Mutating a minibinder against a tail fiber assembly protein

The target is a tail fiber assembly protein, or possibly one domain of it: MSDFNYSFSPSNCAFYANTLKETYYAPANDWPSDAFEVSDDVTNEFTAQPPNGKKLGVVDGLPVWIDVPPPTQEELTAENELIKCRLRTVADAEIAWRQDAVETGIASGEETAVLAEWKKYRVLLMRVDTAKPEWPTVPDVQAS

The starting binder has 63 residues: PFYFNLIKKKNKKKAYKKLRKLVNKKYPGKYQYIGDPSLLELVFREPKMKEIAREFIKYLKSQ

Backbone model:
Amino acid sequence: MSDFNYSFSPSNCAFYANTLKETYYAPANDWPSDAFEVSDDVTNEFTAQPPNGKKLGVVDGLPVWIDVPPPTQEELTAENELIKCRLRTVADAEIAWRQDAVETGIASGEETAVLAEWKKYRVLLMRVDTAKPEWPTVPDVQAS
Amino acid sequence: PFYFNLIKKKNKKKAYKKLRKLVNKKYPGKYQYIGDPSLLELVFREPKMKEIAREFIKYLKSQ
Repeated sequence: MSDFNYSFSPSNCAFYANTLKETYYAPANDWPSDAFEVSDDVTNEFTAQPPNGKKLGVVDGLPVWIDVPPPTQEELTAENELIKCRLRTVADAEIAWRQDAVETGIASGEETAVLAEWKKYRVLLMRVDTAKPEWPTVPDVQAS
Repeated sequence: PFYFNLIKKKNKKKAYKKLRKLVNKKYPGKYQYIGDPSLLELVFREPKMKEIAREFIKYLKSQ
């Protein structure tokens, strides 16, 4: 005599409280049609913190911990595009105020030299192939 | 139960998204495989999640 407080939906890969079936889910037409009752032990196991490197999957209609797949090349390229965008934003900011200082004639020698480094960096950054990235070295901005 | 009445029909998706953010802040990676209404019931039932329930009510009143 095991209590069945939850049901599992293979298609949604999620657990649903049985006490809400008739009062909330059914009136909203939101109860998964493939949901079936599972023991509380099963629910507790698969709604806890996943083991390291695992995510919830479905094997033969049952919940199972499966390995998190490695990222695809498309996913890696997209992540690198975000990195490139963030690095470009930093470079733009570092260039903008130093360029202003040079143009107004009040730039220090250090500011002028670092400006040249940031401009070179930004050019190299825009050339990075996000599918096979070789990131240029970020200029060293020292407070002294 | 009363907490379902607190969620306005037009804000349902946004409210559940907020609930998951609050739960994830305190219990990252846990409870991610429980459906939205079922997670709401869990949050209001469990004593250890009382502060999450309180913060969620505060959010709903601000909407």

The site spans target strands bearing F15, Y16, A17, L56 and W65, a patch formed by L20, Y24 and Y25, and a stretch from T47 to P50. A binder loop pairs with the backbone of target F15, while the binder's first and third helices meet the patch. All structures and binding changes here are computed predictions, not laboratory measurements. Each mutant is made from the baseline, the best binder so far, and compared with it.

Q: Would the G29D, Y33L mutant be a stronger or a weaker candidate for binding?

A: Far weaker, the prediction suggests. Binder Y33 hydrogen-bonds to the backbones of target F15 and L56 and rests against L56 and W65, whereas G29 only grazes the target. The mutant cannot be placed reliably. Losing the tyrosine ring and hydroxyl is a plausible cause, though G29D may contribute.

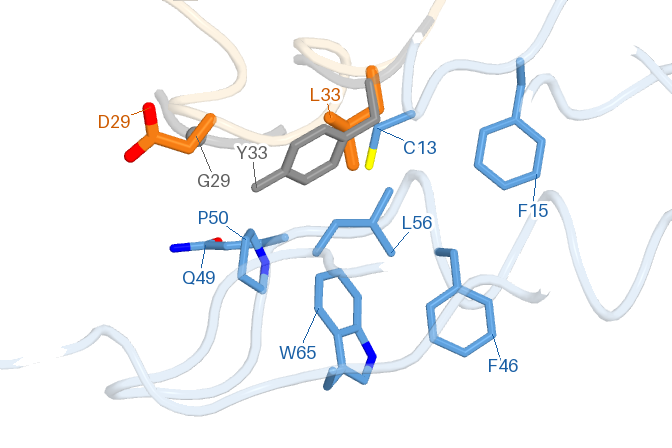
Y33L and G29D near target F15, Q49, L56 and W65, with old side chains gray, new ones orange and target residues blue. Dashes in these pictures mark polar contacts in a single prediction; the description keeps to bonds found in a majority of the models.

Q: Does predicted binding rise after I34L?

A: No, it falls sharply. Binder I34 touches target T47, while leucine meets Y6. Binder S38 also loses its packing against target Y16 and A17, although the P28 backbone gains a hydrogen bond to target Q49. Moving the side chain's branch point may shift how the loop sits.

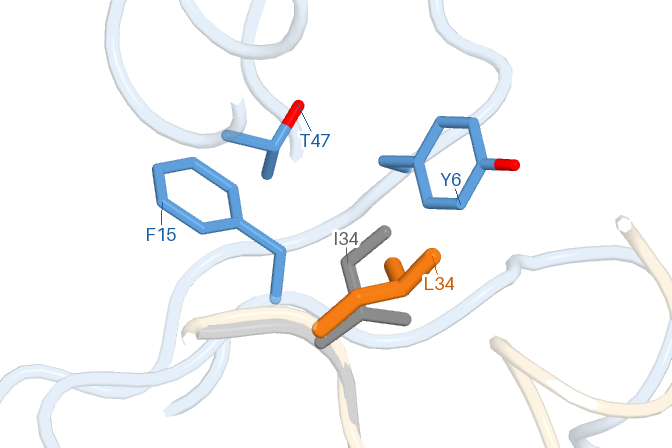
I34L with target Y6, F15 and T47.

Q: With Q32E, is binding tightened or loosened?

A: Seemingly neither, as modelled, so the baseline stays. Binder Q32 hardly reaches target P50, and glutamate finds no lasting partner, suggesting that this side chain contributes little.

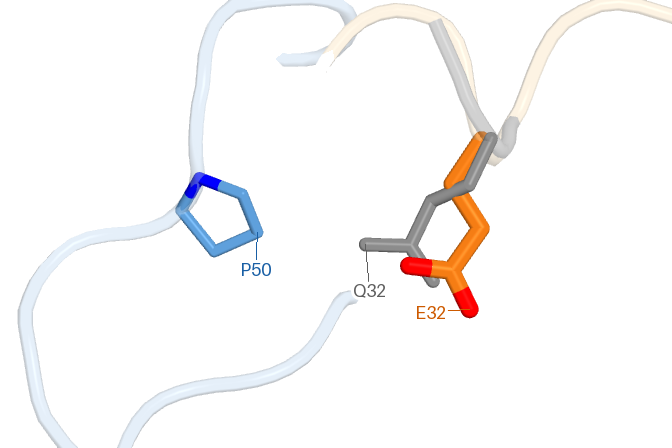
Q32E beside target P50.

Q: Would F4N with G29Y make a stronger or a weaker candidate?

A: A much weaker one is predicted, with no dependable binding arrangement. Binder F4 lies against target L20 and Y24, a greasy surface that small, polar asparagine should cover poorly. Tyrosine also adds bulk at position 29, so the effects cannot be separated.

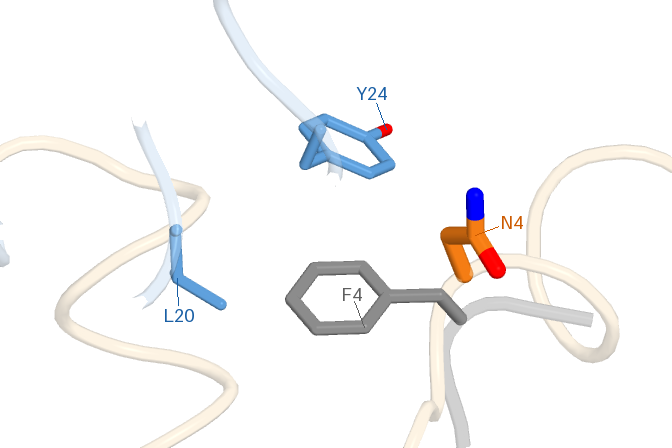
F4N, overlaid on the baseline pose, with target L20 and Y24.

Q: Does binding rise after G35V and S38F?

A: No, it is expected to fall steeply. Binder G35 pairs with the backbone of target F15, while S38 nestles against target Y16 and A17 and hydrogen-bonds to A17 and Y25. The mutant's position is uncertain, but either larger side chain could obstruct this close approach.

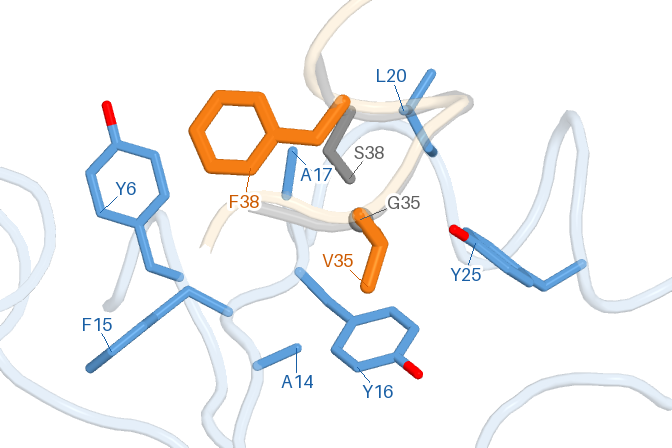
S38F and G35V with target F15, Y16, A17 and Y25.

Q: With G35Q and S38I, is binding tightened or loosened?

A: Greatly loosened, by the look of the prediction, and no convincing complex emerges. Glutamine may crowd the backbone pairing with target F15, and isoleucine lacks serine's hydrogen-bonding hydroxyl. Either could be responsible.

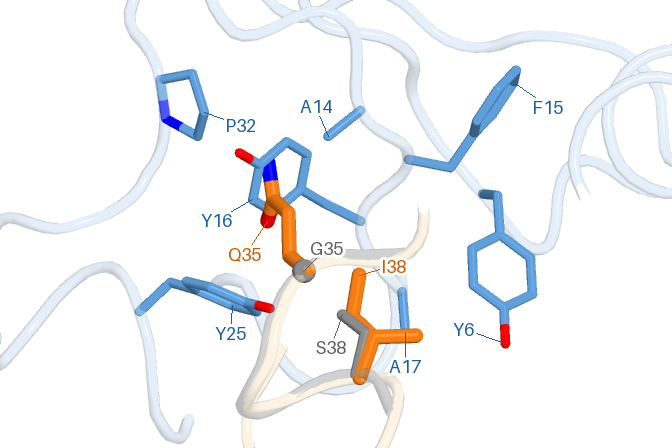
S38I and G35Q, overlaid on the baseline pose, with target F15, Y16, A17 and Y25.

Q: Would I34K be a stronger or a weaker candidate?

A: Far weaker, as computed. Isoleucine's contact with target T47 gives way to an unresolved placement. Since both lysine and leucine fare badly, the loop seems to need isoleucine's shape, beyond simple hydrophobicity.

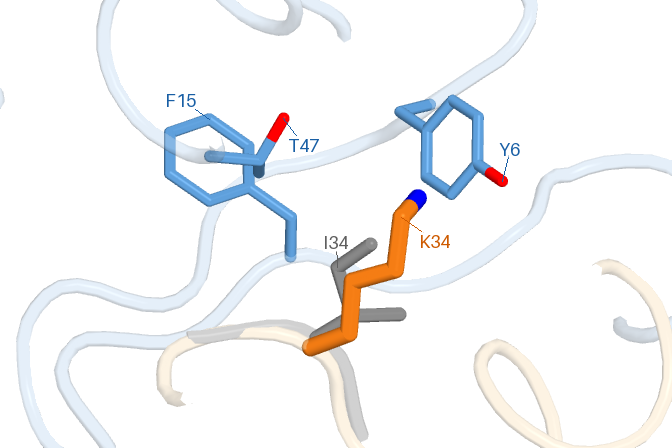
I34K, overlaid on the baseline pose, with target Y6, F15 and T47.

Q: Does predicted binding rise after P28R and S38D?

A: Yes, it rises, and both mutations enter the baseline. Binder D38 keeps serine's contacts and adds packing against target Y25, plausibly because aspartate is also short and accepts hydrogen bonds. R28 has no steady partner, where proline brushed target Q49. Meanwhile binder F4 and E41 leave target L20, and Y31 loses its backbone bond to target T47. These mixed changes do not clearly explain the gain.

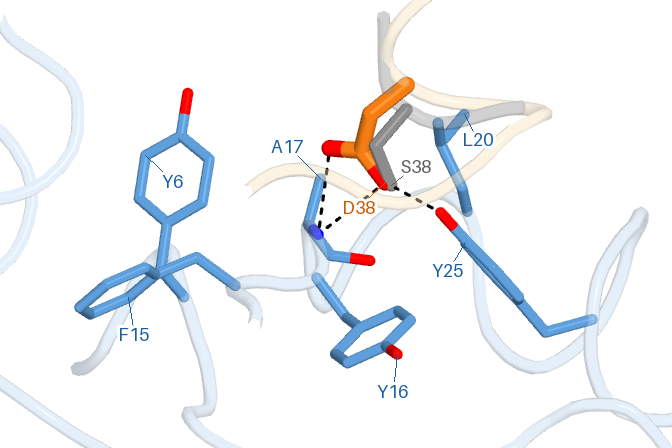
S38D with target Y16, A17, L20 and Y25.

Q: With F4L and D38H, is binding tightened or loosened?

A: Loosened considerably in the prediction, which finds no trustworthy fit. Leucine removes the ring that met target Y24, and histidine may be too large for aspartate's place beside target Y16, A17 and Y25. Neither mutation is tested alone.

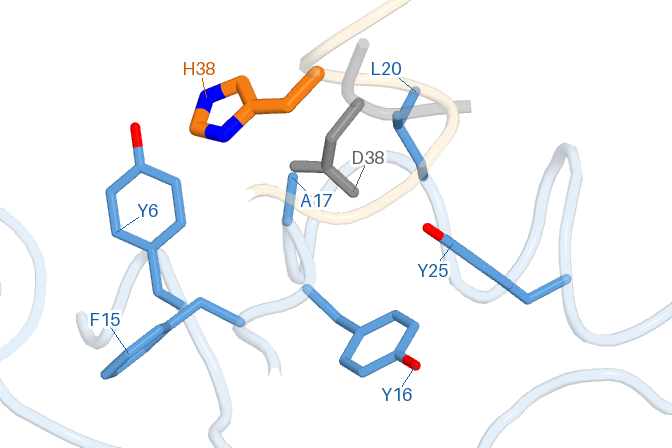
D38H with target Y16, A17 and Y25.

Q: Would P37A with D38S make a stronger or a weaker candidate?

A: Stronger, the modelling suggests, and this becomes the baseline, retaining R28. Alanine touches target Y24 and Y25 as proline did, and the restored serine keeps the hydrogen bonds but gives up packing against Y25. Binder F4, K30 and Y31 regain contacts with target L20, A48 and T47, respectively. Removing proline's ring may let the helix settle better, but the gain belongs to the pair.

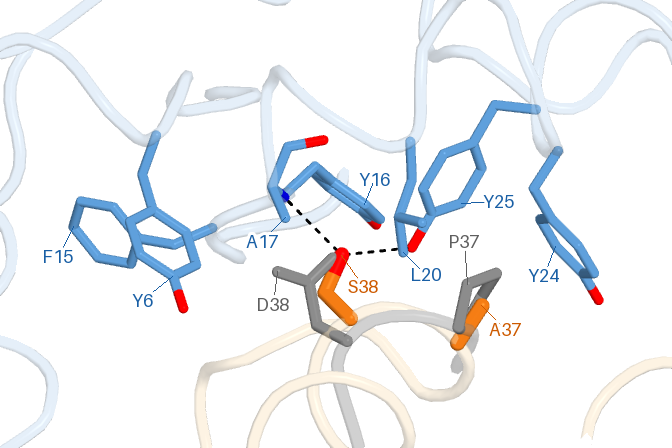
D38S and P37A with target Y16, A17, Y24 and Y25.

Q: Does binding rise after Q32G and A37E?

A: No, computed binding drops a long way. Binder E37 still meets target Y24 and Y25 and adds a hydrogen bond to Y24, while G32 loses only a faint touch on target P50. The contacts do not account for the drop. Burying a charge or making the loop more flexible might.

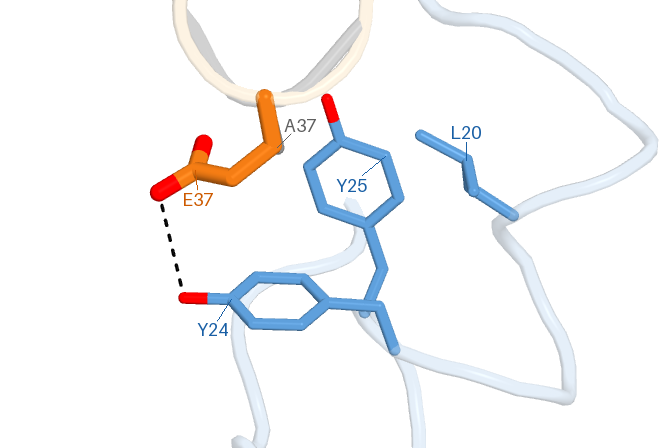
A37E with target L20, Y24 and Y25.

Q: With G29H and Q32M, is binding tightened or loosened?

A: Apparently neither in the prediction, so neither mutation is kept. Where the old residues only skimmed the target, H29 lies against target Q49 and P50 and hydrogen-bonds through its backbone to Q49, and M32 leans on P50. Extra contacts need not improve a design.

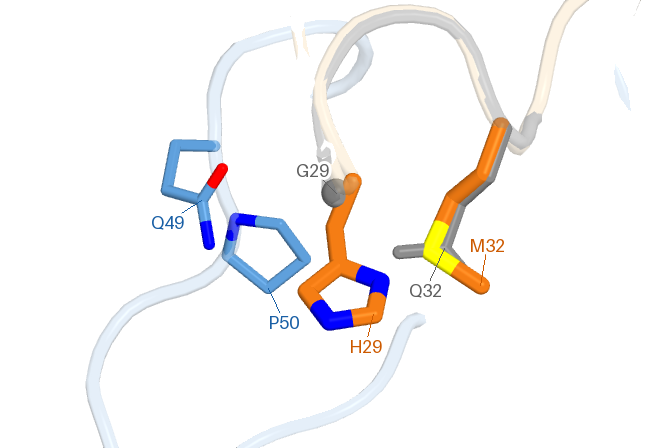
G29H and Q32M with target Q49 and P50.

Q: Would Y31M with Y33W make a stronger or a weaker candidate?

A: Much weaker, by prediction, with no settled placement. Binder Y31 had paired with the backbone of target T47. Tryptophan is larger than Y33 and lacks its hydroxyl, so it may fit poorly against target L56 and W65, though Y31M could also be to blame.

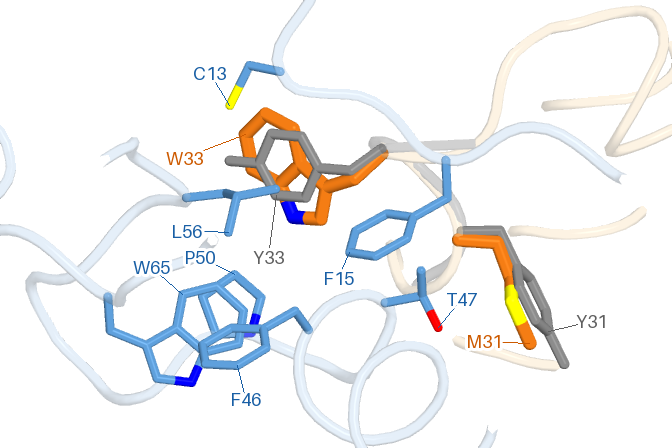
Y33W and Y31M with target F15, T47, L56 and W65.

Q: Does predicted binding rise after Y31E?

A: No, it falls heavily. The backbone bond to target T47 disappears, as does binder K30's contact with target A48. Glutamate has the same backbone atoms, so the tyrosine side chain probably helps hold the loop in position.

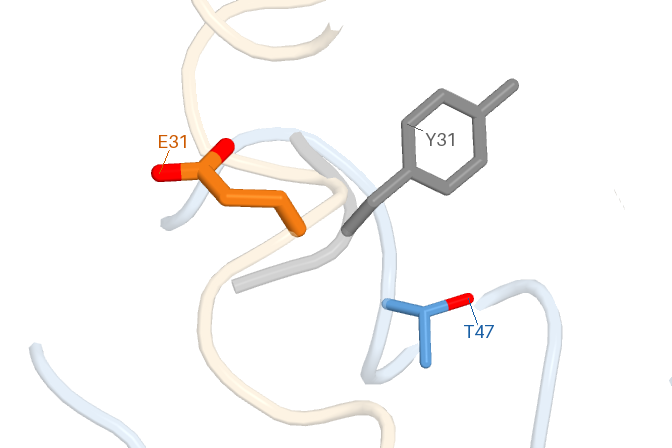
Y31E beside target T47.

Q: With A37Y and R45I, is binding tightened or loosened?

A: Greatly loosened, as modelled, and the complex becomes uncertain. Tyrosine may overfill alanine's space against target Y24 and Y25, while isoleucine cannot reproduce binder R45's hydrogen bond to target Y6. Their separate costs are unknown.

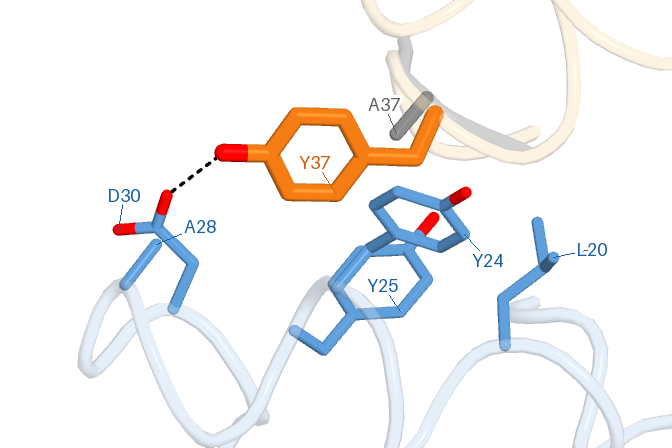
A37Y with target L20, Y24 and Y25.

Q: Would K30F be a stronger or a weaker candidate?

A: Stronger, it seems from the prediction, and it is kept. Lysine touched target A48, whereas phenylalanine covers both A48 and Q49. Binder I34 also shifts from target T47 to Y6. A broad, uncharged ring probably suits this surface better than a flexible, charged chain.

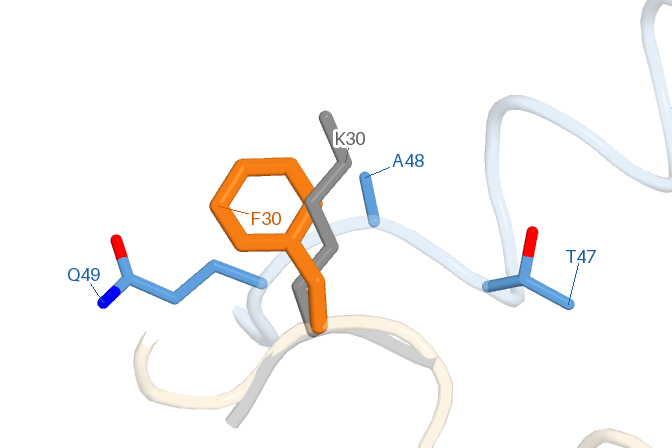
K30F with target T47, A48 and Q49.

The best design carries P28R, K30F and P37A, and is predicted to bind far better than the start, with a confidently modelled interface: PFYFNLIKKKNKKKAYKKLRKLVNKKYRGFYQYIGDASLLELVFREPKMKEIAREFIKYLKSQ

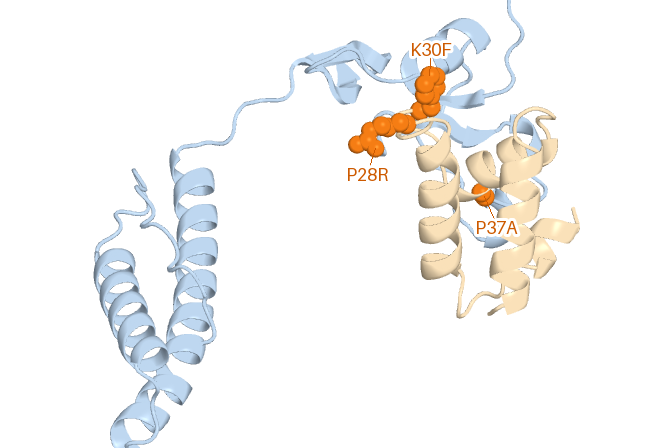
The final complex, with the target pale blue, the binder pale orange and side chains that differ from the start as orange spheres.

For this target, the predictions favor a binder loop whose backbone pairs with target T47 through Y31 and with target F15 through Y33 and G35. Single mutations support phenylalanine at binder position 30, tyrosine at 31 and isoleucine at 34. Paired mutations suggest, less firmly, keeping G35, Y33 against target L56 and W65, and F4 against target L20 and Y24.

In the binder's third helix, they favor a small nonpolar residue at 37 against target Y24 and Y25, and a short hydrogen-bonding one, serine or aspartate, at 38. Binder R45 may help by reaching target Y6. Added contacts at binder positions 29 and 32 bring no evident benefit. The predictions argue against leucine or lysine at 34 and glutamate at 31, and more tentatively against bulk at 35, 37 and 38.